# Designing a nanobody against a Poribacteria DUF5069 protein

This site on a DUF5069 domain-containing protein from a Poribacteria bacterium posed a problem of mixed chemistry. The target's basic Arg23 and Lys27 shared a largely helical surface with its acidic Asp46 and Glu134 and its hydrophobic Leu113, Leu130 and Ile131. A binder had to accommodate all of these at close quarters.

Target sequence: MDLTKTYPRSPYAKLCNLYMLGRTVDKARAKLDGDLGEYLYDCPLDKILFSFLQISAGQLLRIVSEVTEADDIVARIVSAQAPSNADDIVTFNRRVAALAPEDADTQAYFDNLRQQVAPNHPEIKTWFDLIEAEEGRLTGS

Starting nanobody: QLQLVESGGGLVQAGGSMRLSCAASRNIQYGPVGWHRQAPGKQRELVAKIERGKTDYADSVKGRFTISRDNTKNTVYLQMNSLKVEDTAVYYCAAWKEYLDLKYWGQGTQVTVSS

The predicted pose of the binder on its target:
Amino acid sequence: MDLTKTYPRSPYAKLCNLYMLGRTVDKARAKLDGDLGEYLYDCPLDKILFSFLQISAGQLLRIVSEVTEADDIVARIVSAQAPSNADDIVTFNRRVAALAPEDADTQAYFDNLRQQVAPNHPEIKTWFDLIEAEEGRLTGS
Amino acid sequence: QLQLVESGGGLVQAGGSMRLSCAASRNIQYGPVGWHRQAPGKQRELVAKIERGKTDYADSVKGRFTISRDNTKNTVYLQMNSLKVEDTAVYYCAAWKEYLDLKYWGQGTQVTVSS
Repeated sequence: MDLTKTYPRSPYAKLCNLYMLGRTVDKARAKLDGDLGEYLYDCPLDKILFSFLQISAGQLLRIVSEVTEADDIVARIVSAQAPSNADDIVTFNRRVAALAPEDADTQAYFDNLRQQVAPNHPEIKTWFDLIEAEEGRLTGS
Repeated sequence: QLQLVESGGGLVQAGGSMRLSCAASRNIQYGPVGWHRQAPGKQRELVAKIERGKTDYADSVKGRFTISRDNTKNTVYLQMNSLKVEDTAVYYCAAWKEYLDLKYWGQGTQVTVSS
């Protein structure tokens, strides 16, 4: 995975019905290949996913180094953790997609980034949507 | 896209001082910014970081190096005093957009400290 030349998957793209997981796997593969470019592995959004899955950033790197398909990765993670049901996955997806600044300092930071990335879109309020704007996927959702 | 351009590197004698500058093409006022260095044959290491007035330094440079920023110029500085031969490295400016999972690097500037 060469993230010097392409974007990782959208945070909205589902892998095994989870938001973020496909994006975080793409960054893990790129990190292992030495092609992470300007992307951060283990960013704040990745940490929220790791907390839900009850794994570490290092554990996902090891899993990704040992498997070739995304489904194999998810199966290994699920087998190693307490069972997650469909309601927990839906709740996680809704929560992480709604993440937004929670204090004045973080809001100022967000507003500055939005002004740089999408000055004509003041309706952008979440980190997911700001990523979509940065990567040119903002199409009215 | 954010561009970072370092300047101010060069040759300096041990015990001397040098100031590095990093000019950003866009406003970096609210996000974390910092300096890393990479000596020959070594891994790149964080030297100094500043985020909204909070500073953090590697133990090897505490008391000798000072990071600062001028938000009106979108510029970050590294003041390096009491330089040692061990400070010889390529110094890189970095800026983080952590929630966008991005980190930007400059091209680097060589600092050479002679005995």

All structures and binding outcomes here came from computational prediction, not measurement. Numbering runs sequentially along each chain, without an antibody scheme. Each candidate changed the binder and was compared with the current lead, initially the starting nanobody.

## CDR1 beside target Gln116

For N27R, the predicted result was a loss of binding relative to the current lead. Binder Asn27, in CDR1, had made a backbone hydrogen bond to target Gln116. The longer, positively charged arginine gave no reliable model of the complex, so the cause remained unclear.

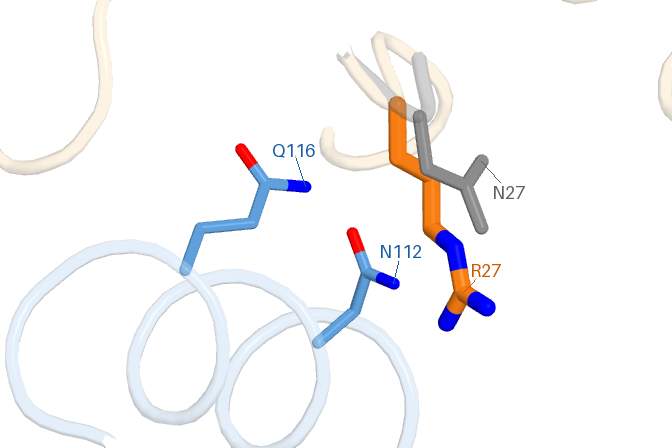
N27R laid onto the earlier pose near target Asn112 and Gln116, with the old side chain gray, the new one orange and target residues blue. Only one of the repeated predictions is pictured each time, with dashes for its possible hydrogen bonds; some don't hold up in repeat predictions, and the text doesn't count them.

If I had to sum up the prediction for N27Y in a word, it'd be worse. This candidate could not be placed with confidence either. Two chemically different, larger residues had now lost, suggesting that compact asparagine fitted better beside target Gln116.

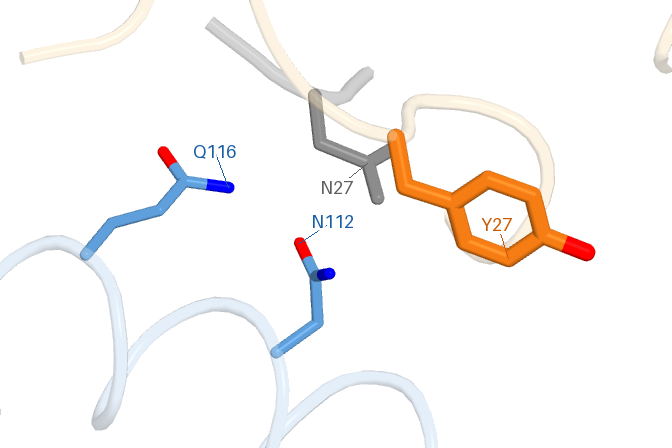
N27Y near target Asn112 and Gln116.

## CDR3 across the target's loop and helices

D101L was set against the current lead, and its computed binding was inferior. Binder Asp101, in CDR3, had formed salt bridges with target Arg23 and Lys27 and paired backbones with target Leu40. Leucine cannot balance those positive charges, which probably explained why no convincing pose emerged.

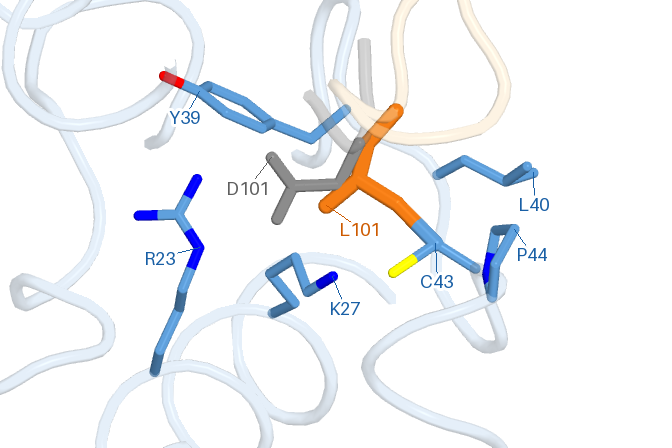
D101L among target Arg23, Lys27, Tyr39, Leu40 and Cys43.

The status of E98D+K103R was diminished predicted affinity. In CDR3, Glu98 had rested on target Pro44 with a backbone hydrogen bond to target Tyr109, while Lys103 had paired backbones with target Glu38. Both changes preserved charge, yet the docking became uncertain. Length or shape may have mattered, though neither change was tested alone.

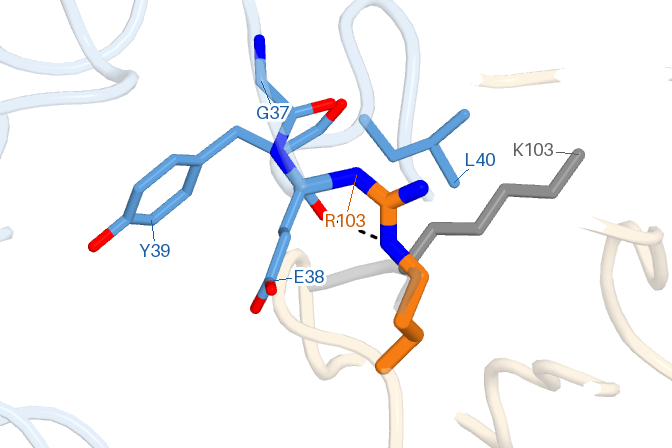
K103R beside target Gly37, Glu38, Tyr39 and Leu40.

W96M compromised modelled affinity for the target. Binder Trp96, early in CDR3, had made a backbone hydrogen bond to target Tyr109, and methionine yielded no dependable pose. The rigid indole may have supported the loop in a way that a flexible chain could not.

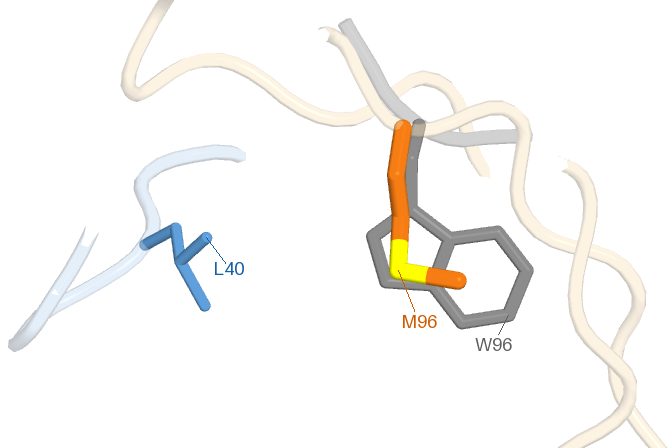
W96M near target Leu40.

When Y99I+D101E was applied, predicted binding went down. Binder Tyr99 had lain against target Pro44 and Trp127. The candidate replaced that ring with a branched aliphatic group and lengthened the acid at 101, but without a trustworthy complex their effects could not be separated.

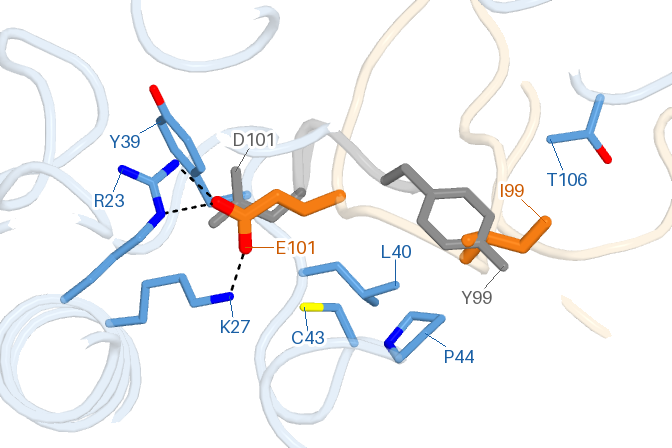
Y99I+D101E with target Arg23, Lys27, Leu40, Pro44 and Thr106.

For L100N, the computed result was a loss relative to the current lead. Binder Leu100, in mid-CDR3, had nestled against target Leu113, Leu130 and Ile131. Asparagine left the pose unresolved, plausibly because burying an amide there would cost hydrogen bonds to water without replacing them.

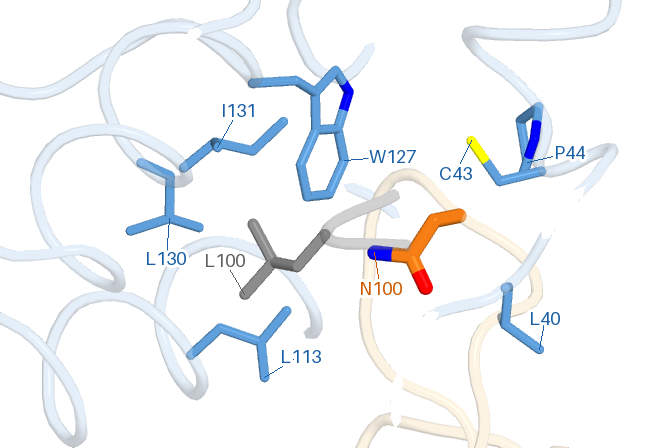
L100N laid onto the earlier pose near target Leu113, Trp127, Leu130 and Ile131.

In a word, the prediction for Y99L was worse. Leucine kept binder position 99 hydrophobic but gave no reliable placement. Hydrophobicity alone apparently did not reproduce tyrosine's fit against target Pro44 and Trp127.

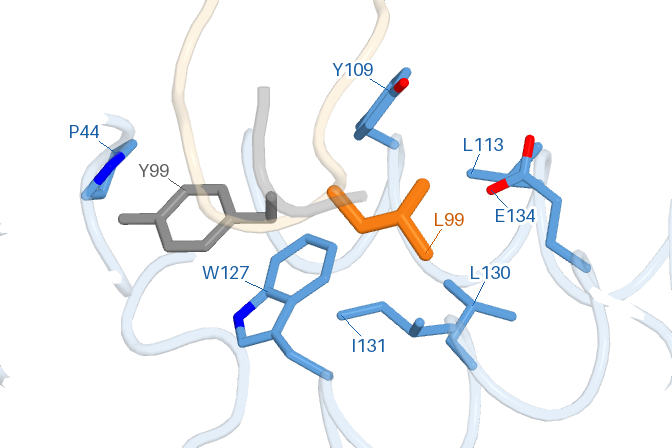
Y99L near target Pro44, Tyr109, Leu113 and Trp127.

## Target Tyr109 and the basic pair

G31D+D101E was set against the current lead, and its predicted binding was far superior. In CDR1, Gly31 had only grazed target Tyr109, whereas Asp31 hydrogen-bonded to it. Binder Tyr99 also gained packing against that tyrosine, while binder Trp96 lost its backbone bond to it.

Binder Glu101 kept the salt bridges to target Arg23 and Lys27 and the backbone pairing with target Leu40. Its nearby like charge on the target was now Asp46 instead of Glu135. The new hydrogen bond, the longer acid or both could have helped, and both changes were carried forward.

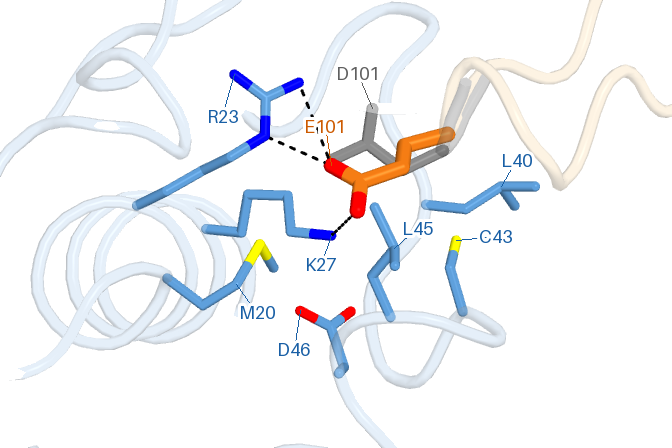
D101E among target Arg23, Lys27, Leu40, Cys43 and Asp46.

## The CDR1 and CDR2 rim

The status of N27M+R52L was diminished predicted affinity versus the new lead. Binder Met27 merely brushed target Asn112 and Gln116, losing asparagine's backbone hydrogen bond. In CDR2, Arg52 had lightly touched target Asp105, Thr106 and Tyr109, while Leu52 found no lasting contact. Hydrophobic replacements seemed a poor match for this fairly polar rim.

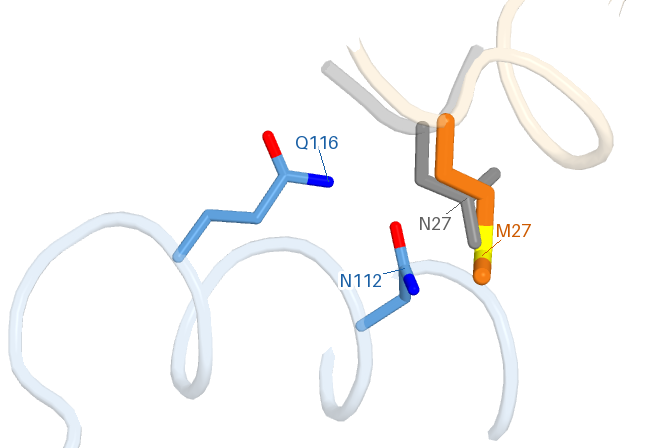
N27M near target Asn112 and Gln116.

## The middle of CDR3 and its neighbours

E98W+E101W severely compromised predicted affinity. Binder Glu98 had rested on target Pro44, and binder Glu101 had engaged the basic pair. No credible pose emerged with the tryptophans, possibly through both crowding and lost salt bridges.

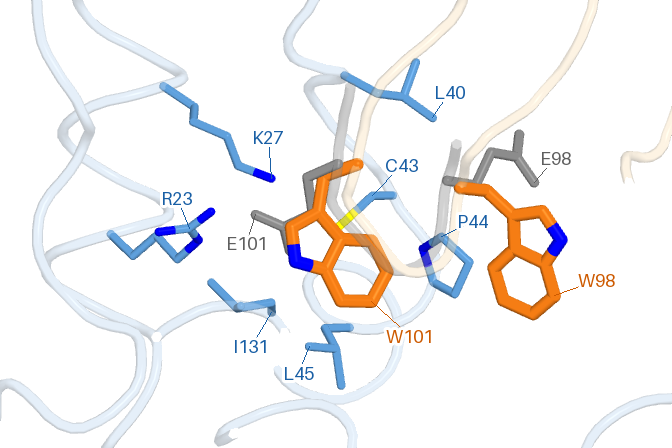
E98W+E101W with target Arg23, Lys27, Leu40, Cys43 and Pro44.

When L100D was applied, computed binding went down sharply. Binder Leu100 had contacted target Leu113, Leu130, Ile131 and Glu134, and the aspartate candidate could not be placed reliably. As with asparagine, losing hydrophobic packing was the likely problem, perhaps compounded by repulsion from target Glu134.

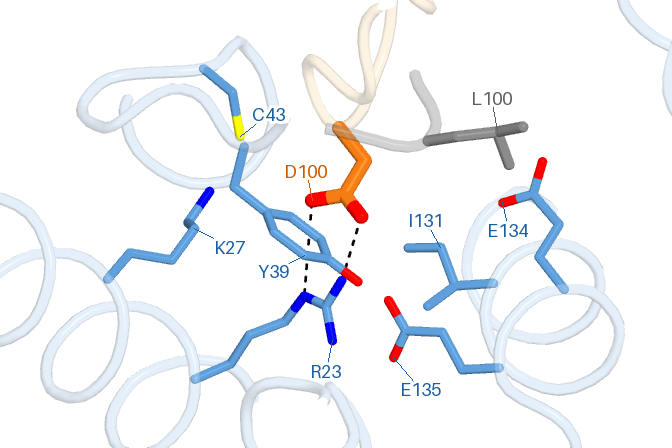
L100D near target Arg23, Lys27, Ile131, Glu134 and Glu135.

For K97L+E101V, the predicted result was a large loss. Binder Lys97 had lain against target Leu113, and no dependable model showed whether leucine could do likewise. Valine at 101 could not form salt bridges, making it a reasonable suspect, though its effect was not isolated.

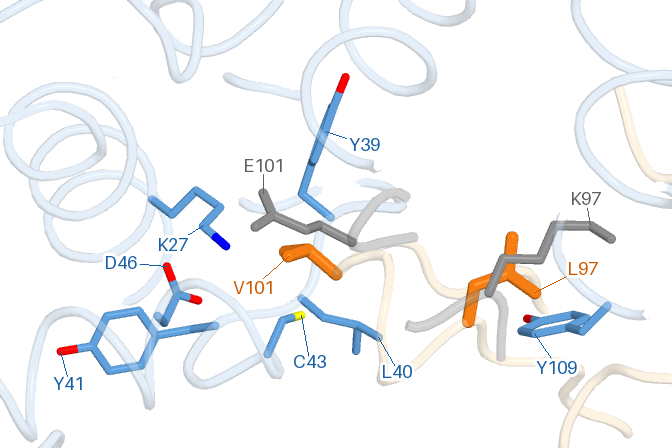
K97L+E101V laid onto the earlier pose near target Lys27, Leu40, Cys43, Asp46 and Tyr109.

If I had to sum up the prediction for K97E+Y99M, it'd be far worse. The changes reversed the binder's charge beside target Leu113 and removed the ring touching target Pro44, Tyr109 and Trp127. The pose became uncertain, and either change could have been responsible.

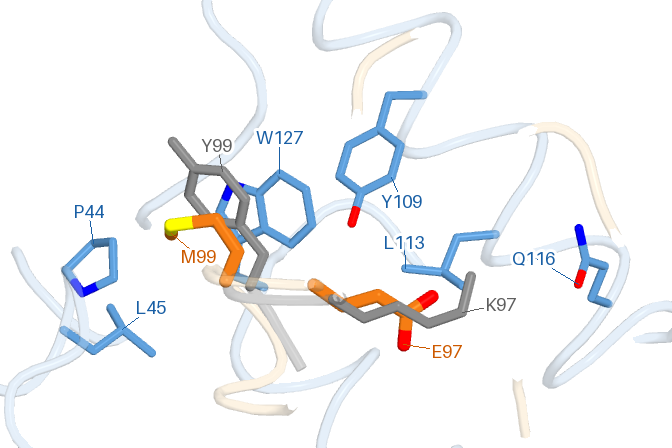
K97E+Y99M with target Pro44, Tyr109, Leu113, Gln116 and Trp127.

Y99G+K103Q was set against the current lead, and its modelled binding was superior. Binder Gly99 gave up the ring's packing but made a backbone hydrogen bond to target Tyr109, as did binder Glu98. Binder Gln103 kept lysine's backbone pairing with target Glu38 and its contact with target Leu40.

Elsewhere in the binder, Lys97 gained a hydrogen bond to target Gln116, Leu100 traded target Ile131 for Val117, and Asp31 lost its bond to target Tyr109. Glycine may have allowed a loop shape unavailable to isoleucine, leucine or methionine, although Gln103 could also have contributed. Both changes joined the lead.

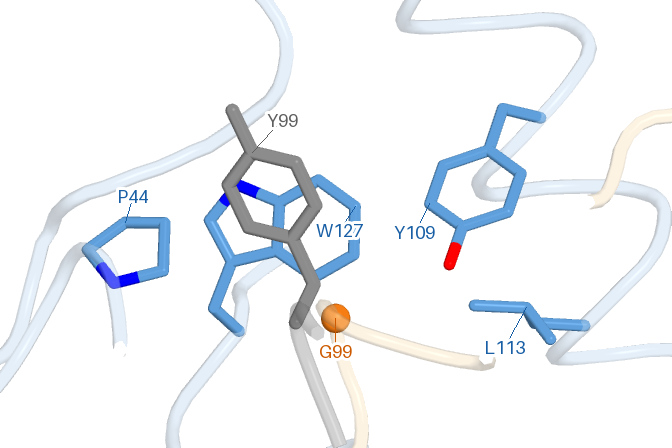
Y99G near target Pro44, Tyr109, Leu113 and Trp127.

The status of K97R was improved predicted affinity, and it was carried forward. Like lysine, binder Arg97 lay against target Leu113 and hydrogen-bonded to target Gln116. In CDR1, Arg26 gained contact with target Gln116 and Asn27 a backbone bond to target Asn112. In CDR3, Gly99 lost its bond to target Tyr109 and Leu100 its contact with target Val117. Arginine perhaps seated the loops better, but these exchanges did not clearly explain the gain.

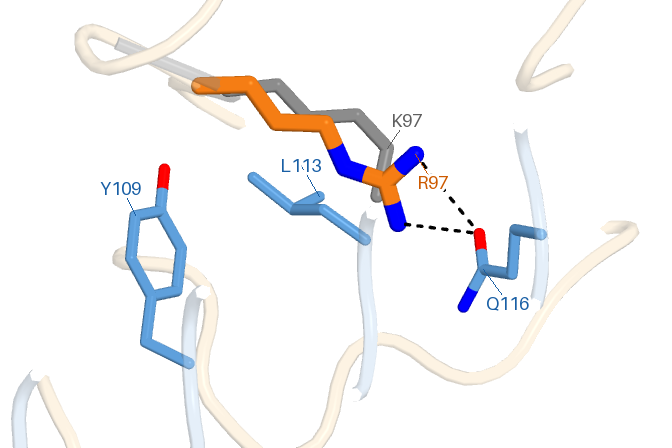
K97R beside target Tyr109, Leu113 and Gln116.

When D31N+E101P was applied, expected binding fell steeply. Binder Asp31 had only skimmed target Tyr109 and Leu113, whereas binder Glu101 had held the salt bridges and the backbone pairing with target Leu40. Proline lacks both a charge and a backbone NH, so it seemed the likelier reason that no reliable pose emerged, though the changes were not separated.

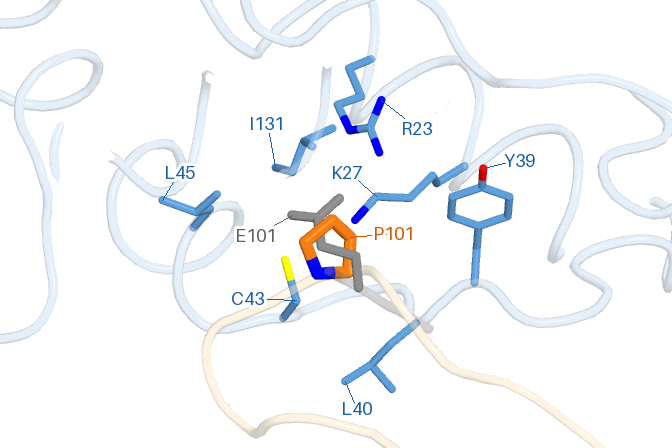
E101P among target Arg23, Lys27, Leu40, Cys43 and Ile131.

## The whole interface

The best design overall carried G31D+K97R+Y99G+D101E+K103Q. It was predicted to bind far better than the start, with a confidently modelled interface.

Final nanobody: QLQLVESGGGLVQAGGSMRLSCAASRNIQYDPVGWHRQAPGKQRELVAKIERGKTDYADSVKGRFTISRDNTKNTVYLQMNSLKVEDTAVYYCAAWREGLELQYWGQGTQVTVSS

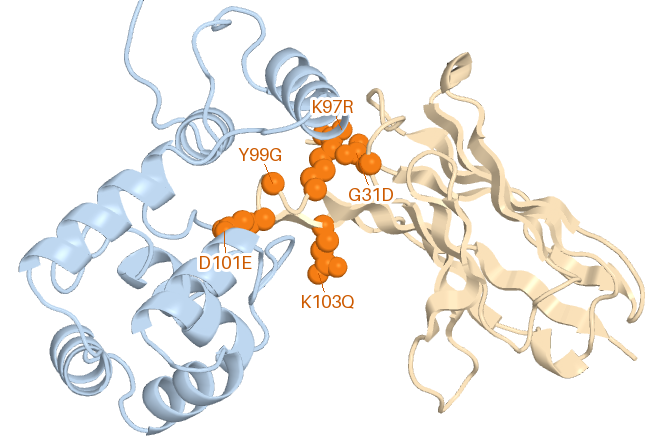
The final complex, with the target pale blue, the binder pale orange and side chains that differ from the start as orange spheres.

The predictions favored a CDR3 built around hydrophobic Leu100, against target Leu113 and Leu130, and an acid at 101, paired with target Arg23 and Lys27. Both polar replacements at 100 lost, as did every candidate lacking that acid. Binder residues 101 to 104 ran along the target loop from Glu38 to Leu40, held partly by backbone hydrogen bonds that either lysine or glutamine at 103 could support.

They also favored tryptophan over methionine at binder position 96 and arginine over lysine at 97, with Glu98 retained against target Pro44. Glycine at 99 with glutamine at 103, and aspartate at 31 with glutamate at 101, were supported only as pairs. In CDR1, compact, polar Asn27 was preferred beside target Asn112 and Gln116, while the unchanged Tyr30 covered target Ala108 and Tyr109. On this evidence, I would avoid larger residues at binder position 27, aliphatic substitutes at 99, polarity at 100 and any loss of negative charge at 101.